Biochemist: The target is a response regulator receiver domain-containing protein from Chitinophaga, possibly just one domain of it. The site is a patch of helices and loops with a little strand, and the binder is a nanobody, numbered sequentially like the target.

Target sequence: MDPALYSGRFQQISSKNVLVIDSDVVFGQAFKSALERVHFSVNLQQDADSALQLLHHHNYDLIILDSFWDPTSVEELVASIRNRCSAPIIVYATAGIGEIANKCRKAGAAAYLVKNSKDIPSLLVKIIALTSTQVEHRV

Starting nanobody: QVQLQESGGGLVQAGGSLRLSCAASGSITNFYLMGWYRQAPGKQRELVAVIVADEPLYADSVKGRFTISRDNAKNTVYLQMDSLRPEDTAVYYCNAVDKVDRNVHYWGQGTQVTVSS

Modelled complex:
């Protein structure tokens, strides 16, 4: 079925729904605001269990997950998210640790990024780039 | 059908400047974003700059040296590249994302930029 053929009736304007899972209130709110300025719809969750519960009932186009969690490892949380949805998962961290990045990738993360609270625009650029390379037009 | 055509590439010495243009076959106000990617030999294509919601955003490697802008009347996006370095050598591609369906991307054919030391 050709998506262009459907455009003859009407077309819903799609928006990108993003779930951000980050216990850092200050960074999380700043990042949410930055994403909203470039027209993402953002749900920010500071608690991992609450985020997992949302995935039972809500669909997201992108999931962004902080790397620091205790006692659950980030790779275990990635696996839990993957089990609930197929949306791309981006993990971000203040420091890039190759072993952790590899474990996240094996658990189902699409990317592992370094976050810098003083340079959120750089993080946005990387997120935009990652979401752009995922587009194969599906007819 | 949207078509994007890049121009303005060429050979330039390090420290020099180039201005790339990307002309669209239709109104660029119909895009969610437009931007520039580049691909050096043997490397993956990387994002250089985008303009979205009138906000220019830049990759770290080009901040302060490159400026993205648009002219809606001419349906054209520009990349002004100043203080060029040999590592900026790449094929530069124009990209646009459809406003109504953000899964739809358009790409130009690319323009070569070569920066000699």
């Amino acid at each position: 079925m050709d998506p262009a053929l459907y455009s003859g009736r009407f077309q819903q304007i799609s928006s990108k729904n993003v779930l951000v899972i980050d216990s850092d209130v200050v960074f999380g709110q700043a990042f949410k605001s930055a994403l909203e300025r470039v027209h993402f719809s953002v749900n920010l969750q500071q608690d991992a269990d609450s985020a997992l519960q949302l995935l039972h009932h809500h669909n997201y186009d992108l999931i962004i997950l902080d790397s620091f969690w205790d006692p659950t490892s980030v790779e275990e949380l990635v696996a839990s998210i993957r089990n609930r949805c197929s949306a791309p998962i981006i993990v971000y961290a203040t420091a890039g640790i190759g072993e952790i990045a590899n474990k996240c990738r094996k658990a189902g993360a699409a990317a592992y990024l370094v976050k810098n609270s003083k340079d959120i625009p750089s993080l946005l650029v990387k997120i935009i780039a990652l979401t752009s390379t995922q587009v194969e037009h599906r007819v | 059908q949207v078509q994007l055509q890049e121009s303005g590439g060429g050979l330039v010495q390090a420290g020099g400047s180039l201005r790339l243009s990307c002309a669209a076959s239709g109104s660029i106000t119909n895009f969610y974003l437009m931007g520039w990617y580049r691909q050096a030999p043997g490397k993956q294509r990387e994002l250089v700059a985008v303009i979205v919601a009138d906000e220019p955003l830049y990759a770290d490697s080009v901040k302060g040296r490159f400026t993205i802008s648009r002219d809606n009347a001419k349906n054209t996006v520009y990349l002004q590249m100043d203080s060029l370095r040999p590592e900026d050598t790449a094929v530069y591609y124009c990209n646009a994302v459809d406003k109504v369906d953000r899964n739809v991307h358009y790409w130009g054919q690319g323009t070569q930029v070569t920066v000699s030391s």

How does it sit at the outset?

Structural biologist: Every structure and binding outcome here is computed rather than measured. The nanobody's CDR3 lies by the target's Ile13, Ser14, Lys16 and His39, while CDR1 and CDR2 meet the stretch from Arg37 to His39. Framework residue Leu47 rests on the target's Val125 and Ala129, and framework Lys63 forms a salt bridge with its Asp119.

Biochemist: The first round is Ala53Val, in CDR2. Where does it land relative to the start?

Structural biologist: Above it, by prediction. Both alanine and valine rest against the target's His39, so the slightly larger hydrophobic side chain may simply cover that ring better. This becomes the best design so far.

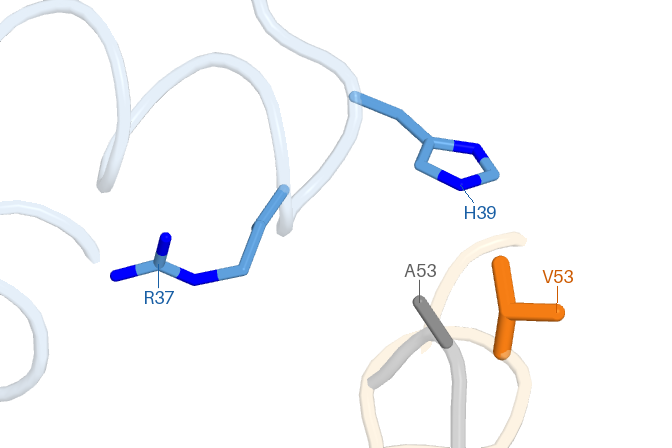
Ala53Val near Arg37 and His39, with the old side chain gray, the new one orange and target residues blue. In every panel, a dashed line is a polar contact in that particular model; the text counts only contacts that most of the models share.

Biochemist: What would you expect Arg102Lys, in CDR3, to do to binding strength?

Structural biologist: Probably weaken it greatly. Arg102 hydrogen-bonds to the target's backbone at Ser14 and His39 and lies against Ser15 and Lys16. With lysine, no reliable binding arrangement emerges. The charge is preserved, so I infer that arginine's reach and its flat, hydrogen-bonding guanidinium group matter. Arginine stays.

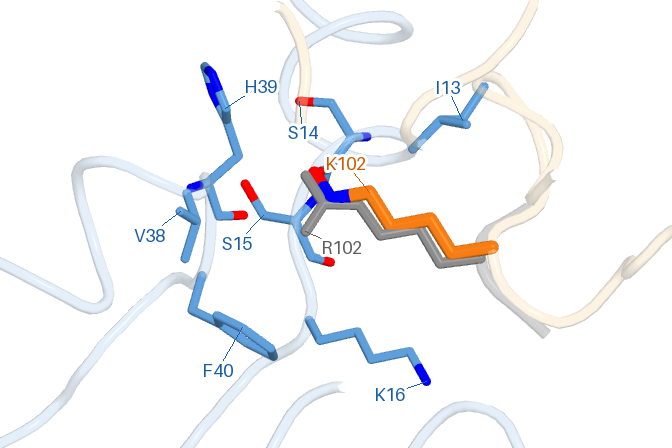
Arg102Lys beside the target's Ser14, Lys16 and His39.

Biochemist: Would ordering His105Asn, also in CDR3, give me a better binder?

Structural biologist: Yes, a better one is predicted. Histidine leans on the target's Ser132 and Val135, whereas the smaller amide hydrogen-bonds to the backbone of Thr133. Elsewhere, the binder's Tyr32 and Val53 gain contact with Ile13, and its Lys99 with Gln12. Its Tyr37 loses a hydrogen bond to Ser132, and Arg102 loses some packing. The benefit may therefore come from a broader resettling. Asn105 carries forward.

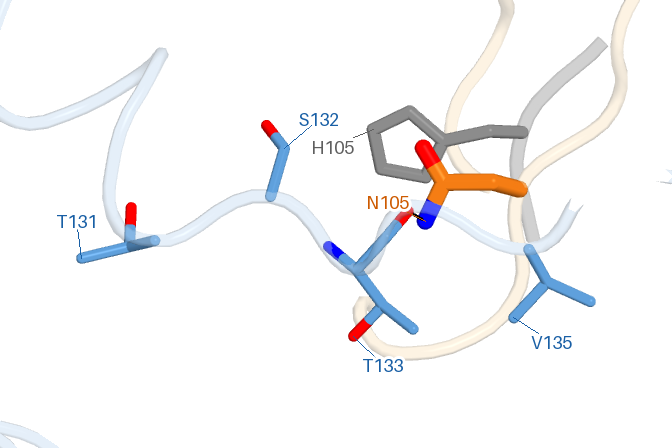
His105Asn near the target's Ser132, Thr133 and Val135.

Biochemist: Would Arg102Thr make the binder better?

Structural biologist: Probably not; it looks far worse, and the variant cannot be placed with confidence. Threonine can hydrogen-bond, but is presumably too short to bridge the target's backbone at Ser14 and His39 or to lie along Lys16. The swap is dropped.

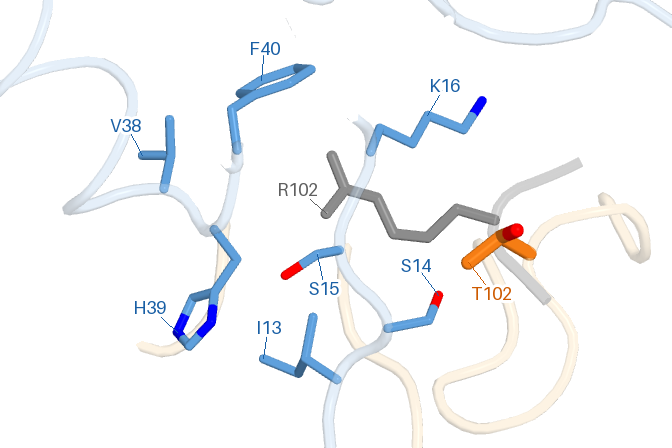
Arg102Thr overlaid on the earlier pose, near the target's Ser14, Lys16 and His39.

Biochemist: Does Arg102Tyr compromise recognition of the target?

Structural biologist: Yes, severely, according to the prediction, which finds no convincing complex. Tyrosine offers bulk and a flat face, but its hydroxyl seems a poor substitute for the guanidinium's array of hydrogen-bond donors. We keep arginine.

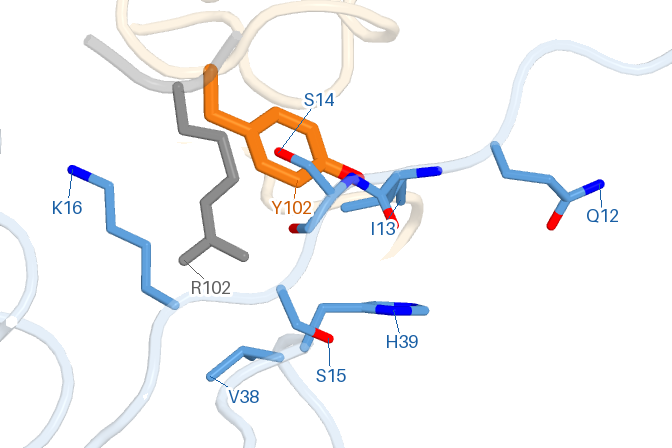
Arg102Tyr overlaid on the earlier pose, with the target's Ser14, Lys16 and His39.

Biochemist: How does Val52Gly + Val100Phe + Asn105Ser compare with the best design so far in affinity?

Structural biologist: Its predicted affinity falls far short, with no dependable pose. In CDR2, glycine removes the side chain that rests on the target's Val38. In CDR3, phenylalanine adds bulk where Val100 touches Gln11 and bonds through its backbone to Ser14, and serine shortens the residue reaching Thr133. Any of these could be responsible, and none is kept.

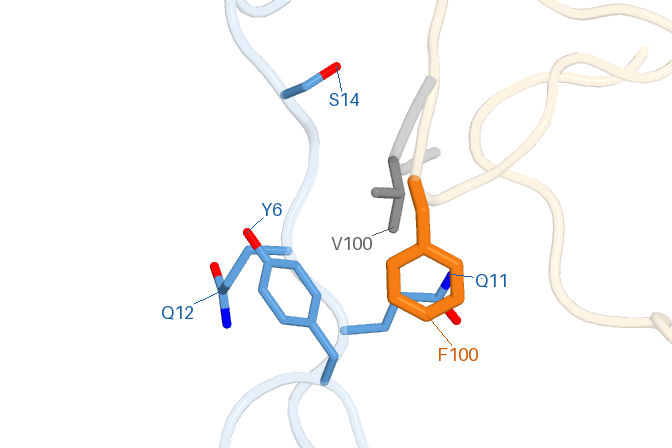
Val100Phe overlaid on the earlier pose, near the target's Gln11, Gln12 and Ser14.

Biochemist: Where does Tyr32Pro, in CDR1, land against the best design so far?

Structural biologist: Far below it, by prediction. Tyr32 lies against the target's Ile13 and hydrogen-bonds to the backbone of Val38. Proline has neither the aromatic ring nor the hydroxyl, and it constrains the backbone, any of which might explain why the binder no longer docks convincingly. Tyrosine remains.

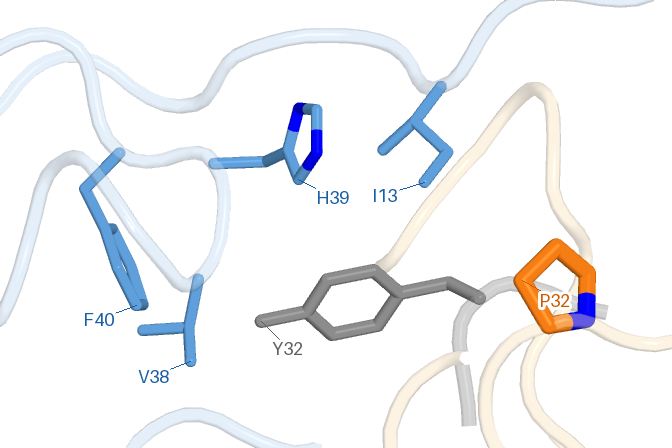
Tyr32Pro overlaid on the earlier pose, beside the target's Ile13 and Val38.

Biochemist: What should Asn30Tyr + Val53Ile + Lys99Leu do to binding strength?

Structural biologist: Probably weaken it sharply, and the pose becomes uncertain. Asn30, in CDR1, only grazes the target's Gln11, while Val53 sits against Ile13 and His39. Lys99, in CDR3, lies along Gln12 and Ile13 and pairs its backbone with Ser14. Branched leucine might disturb that pairing, but the swaps cannot be judged separately. All are dropped.

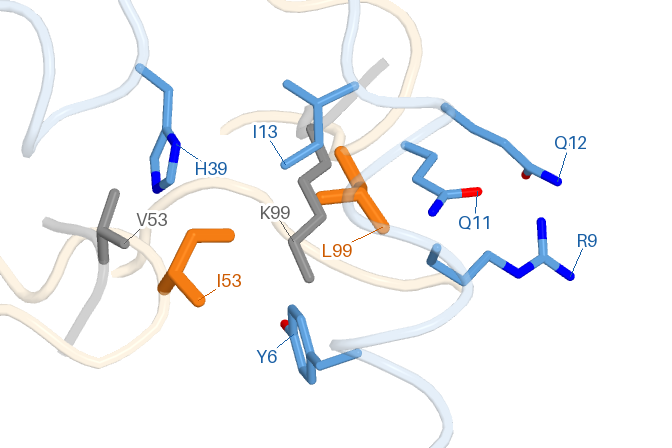
Lys99Leu and Val53Ile near the target's Gln12, Ile13 and His39.

Biochemist: Would ordering Arg102Gln give me a better binder?

Structural biologist: No, a much worse one is predicted, without a trustworthy pose. Glutamine donates hydrogen bonds but is shorter and neutral. Taken with lysine, threonine and tyrosine, it suggests that the target's backbone at Ser14 and His39 favors arginine's combination of length, charge and donor geometry. Arg102 stays.

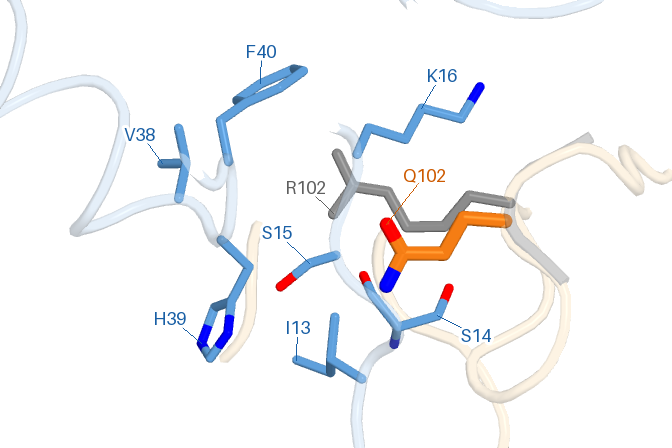
Arg102Gln overlaid on the earlier pose, near the target's Ser14, Lys16 and His39.

Biochemist: Would Lys99Trp + Asn103Glu, both in CDR3, improve the binder?

Structural biologist: Probably not; it looks far worse, and no clear placement emerges. Tryptophan may crowd the backbone pairing with the target's Ser14. Asn103 hydrogen-bonds to the target's Lys16, so glutamate could in principle form a salt bridge there, but any such benefit fails to rescue the pair. Neither is retained, and I cannot apportion the blame.

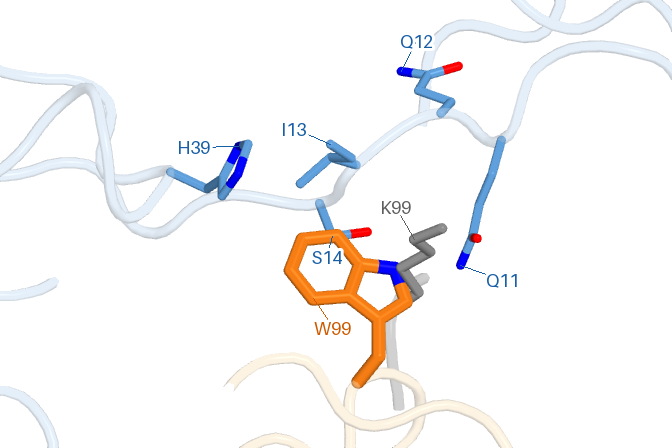
Lys99Trp beside the target's Gln12, Ile13 and Ser14.

Biochemist: Does Asn30Asp + Glu55Ile compromise recognition?

Structural biologist: No, predicted recognition improves. Glu55, in CDR2, forms a salt bridge with the target's Arg37 in the starting design, but by now only brushes Arg37 and Val38. Isoleucine nestles against Arg37, plausibly using the hydrocarbon part of that side chain. Asp30 has no lasting target contact, and the binder's Val53 and Lys99 lose packing against Ile13 and Gln12, respectively. Isoleucine is the more tempting explanation, but it is not isolated. Both swaps carry forward.

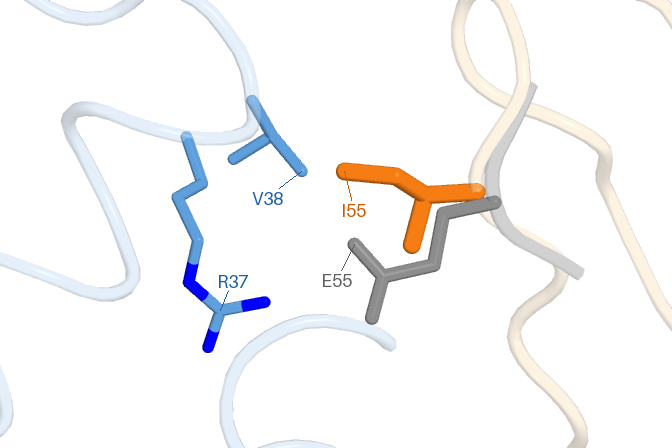
Glu55Ile beside the target's Arg37 and Val38.

Biochemist: How does Val53Trp + Asn103Thr + Asn105Ser compare in affinity with the best design so far?

Structural biologist: It is predicted to fall far short, with no credible pose. Val53 now only skims the target's Ile13 and His39, but tryptophan may still be too large there. Asn103 hydrogen-bonds to Lys16 and, through its backbone, to Thr133, which Asn105 also bonds to. Shorter hydroxyl side chains might not sustain that network. The culprit is unresolved, and the set is discarded.

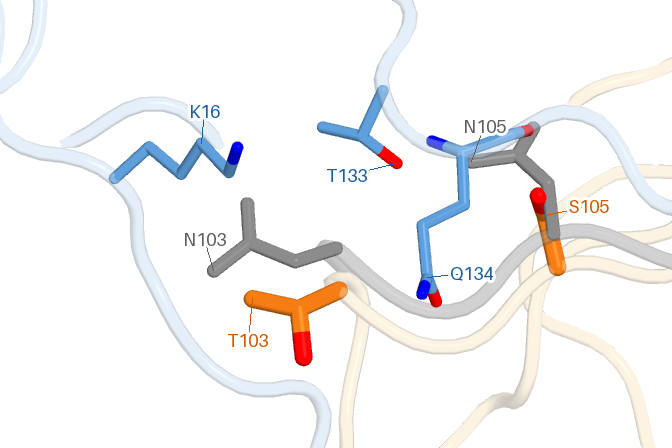
Asn103Thr and Asn105Ser overlaid on the earlier pose, near the target's Lys16, Thr133 and Gln134.

Biochemist: Where does Tyr58Val, in CDR2, land?

Structural biologist: On par with the best design so far, by prediction. Either residue makes only glancing contact with the target's Val125, so the aromatic ring appears to contribute little. With nothing gained, Tyr58 stays.

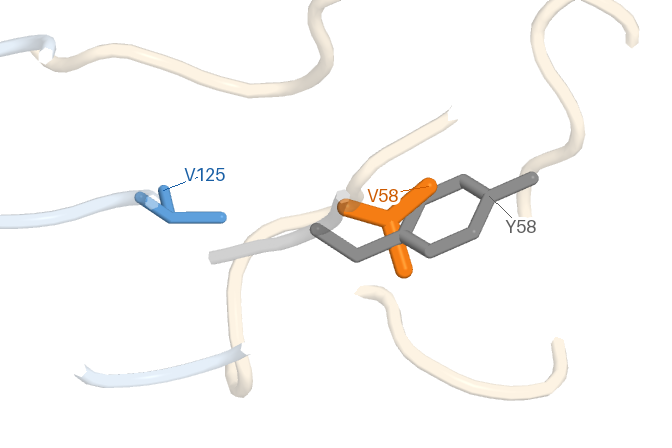
Tyr58Val near the target's Val125.

Biochemist: What would you expect Ile28Leu, in CDR1, to do to binding strength?

Structural biologist: Probably nothing. Neither residue keeps up any contact with the target, and exchanging such similar hydrophobic side chains may leave the loop much as it is. Ile28 remains.

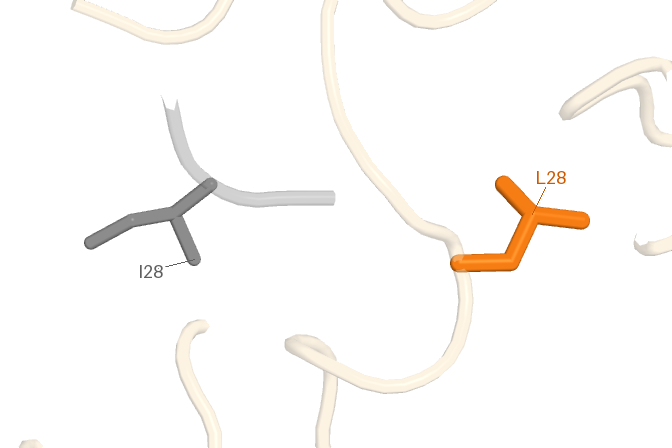
Ile28Leu with the old binder overlaid on the new pose and no target residue close enough to draw.

Biochemist: Would ordering Thr29Leu + Asp30Gln + Val100Ser give me a better binder?

Structural biologist: Yes, a better one is predicted. The CDR1 positions make no persistent target contact before or after. Val100's backbone hydrogen bond to the target's Ser14 gives way to serine's light touch on Gln12 and Ser14. Meanwhile, the binder's Lys99 regains contact with Gln12, and Arg102 adds a bond from its own backbone to Ser14. A small polar residue may let CDR3 settle differently, though no single swap can be credited. All three are kept.

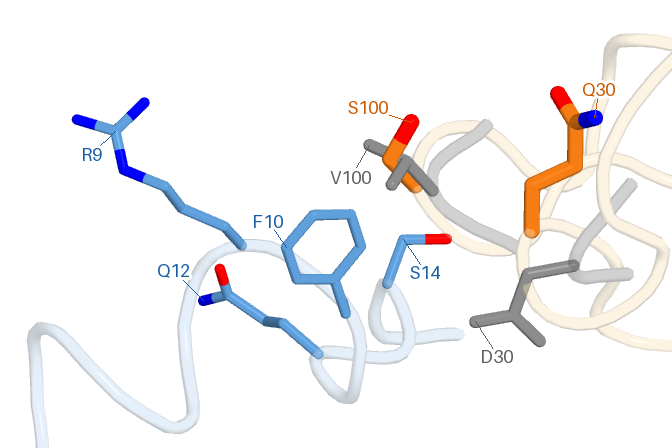
Val100Ser and Asp30Gln with the target's Arg9, Phe10, Gln12 and Ser14.

Biochemist: Would Ala59Leu, in CDR2, make the binder better?

Structural biologist: Probably not; it looks unchanged. Alanine is just within reach of the target's Val125, and leucine holds no regular contact. The binder's Tyr37 gains packing against Thr133 and Asn105 bonds to the backbone of Ser132, while Leu57 loses Val125 and Lys99 loses Gln12. These shifts may cancel out. Ala59 stays.

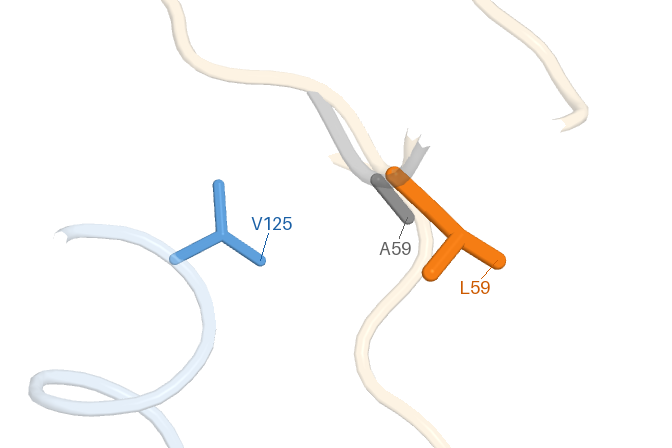
Ala59Leu near the target's Val125.

Biochemist: Which design is best overall?

Structural biologist: The one that differs from the start by Thr29Leu + Asn30Gln + Ala53Val + Glu55Ile + Val100Ser + His105Asn. It is predicted to bind far better than the starting nanobody, although confidence in its modelled interface is only moderate.

Final sequence: QVQLQESGGGLVQAGGSLRLSCAASGSILQFYLMGWYRQAPGKQRELVAVIVVDIPLYADSVKGRFTISRDNAKNTVYLQMDSLRPEDTAVYYCNAVDKSDRNVNYWGQGTQVTVSS

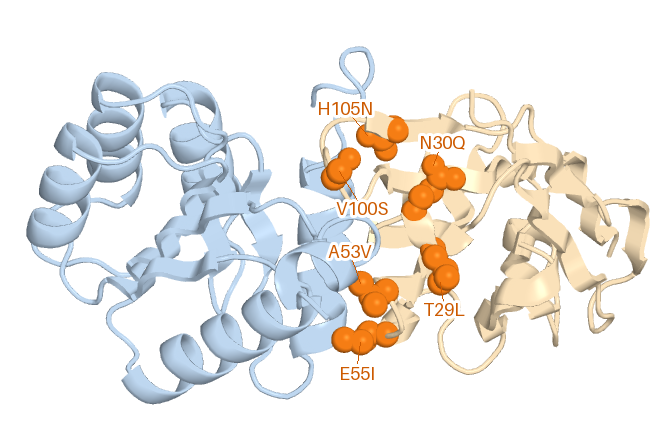
The final complex, with the target pale blue, the binder pale orange and side chains that differ from the start as orange spheres.

Biochemist: What does this target want from a binder?

Structural biologist: The predictions most clearly favor arginine at binder position 102, bridging the target's backbone at Ser14 and His39. Around it, they favor Lys99 pairing its backbone with Ser14, Asn103 bonding to Lys16, and Tyr32 bonding to the backbone of Val38. Of those neighbors, only Tyr32 is changed alone, and only to proline.

In CDR2, the modelled interface uses modest hydrophobic side chains: Val52 on the target's Val38, Ile55 on Arg37, and Leu57 on Pro121 and Val125. From the framework, Leu47 covers Ala129, Lys63 pairs with Asp119, and Asp60 bonds to Ser122 despite the like charge of Asp119 nearby. Valine is preferred to alanine at binder position 53, and asparagine to histidine at 105, though neither is a main contact in the final model. The swaps at 28, 58 and 59 make little difference.

The predictions argue against replacing Arg102, even with lysine, and against proline at 32. More tentatively, since the evidence comes from combined swaps, they discourage large aromatics at 53, 99 and 100, leucine at 99, glycine at 52 and serine at 105.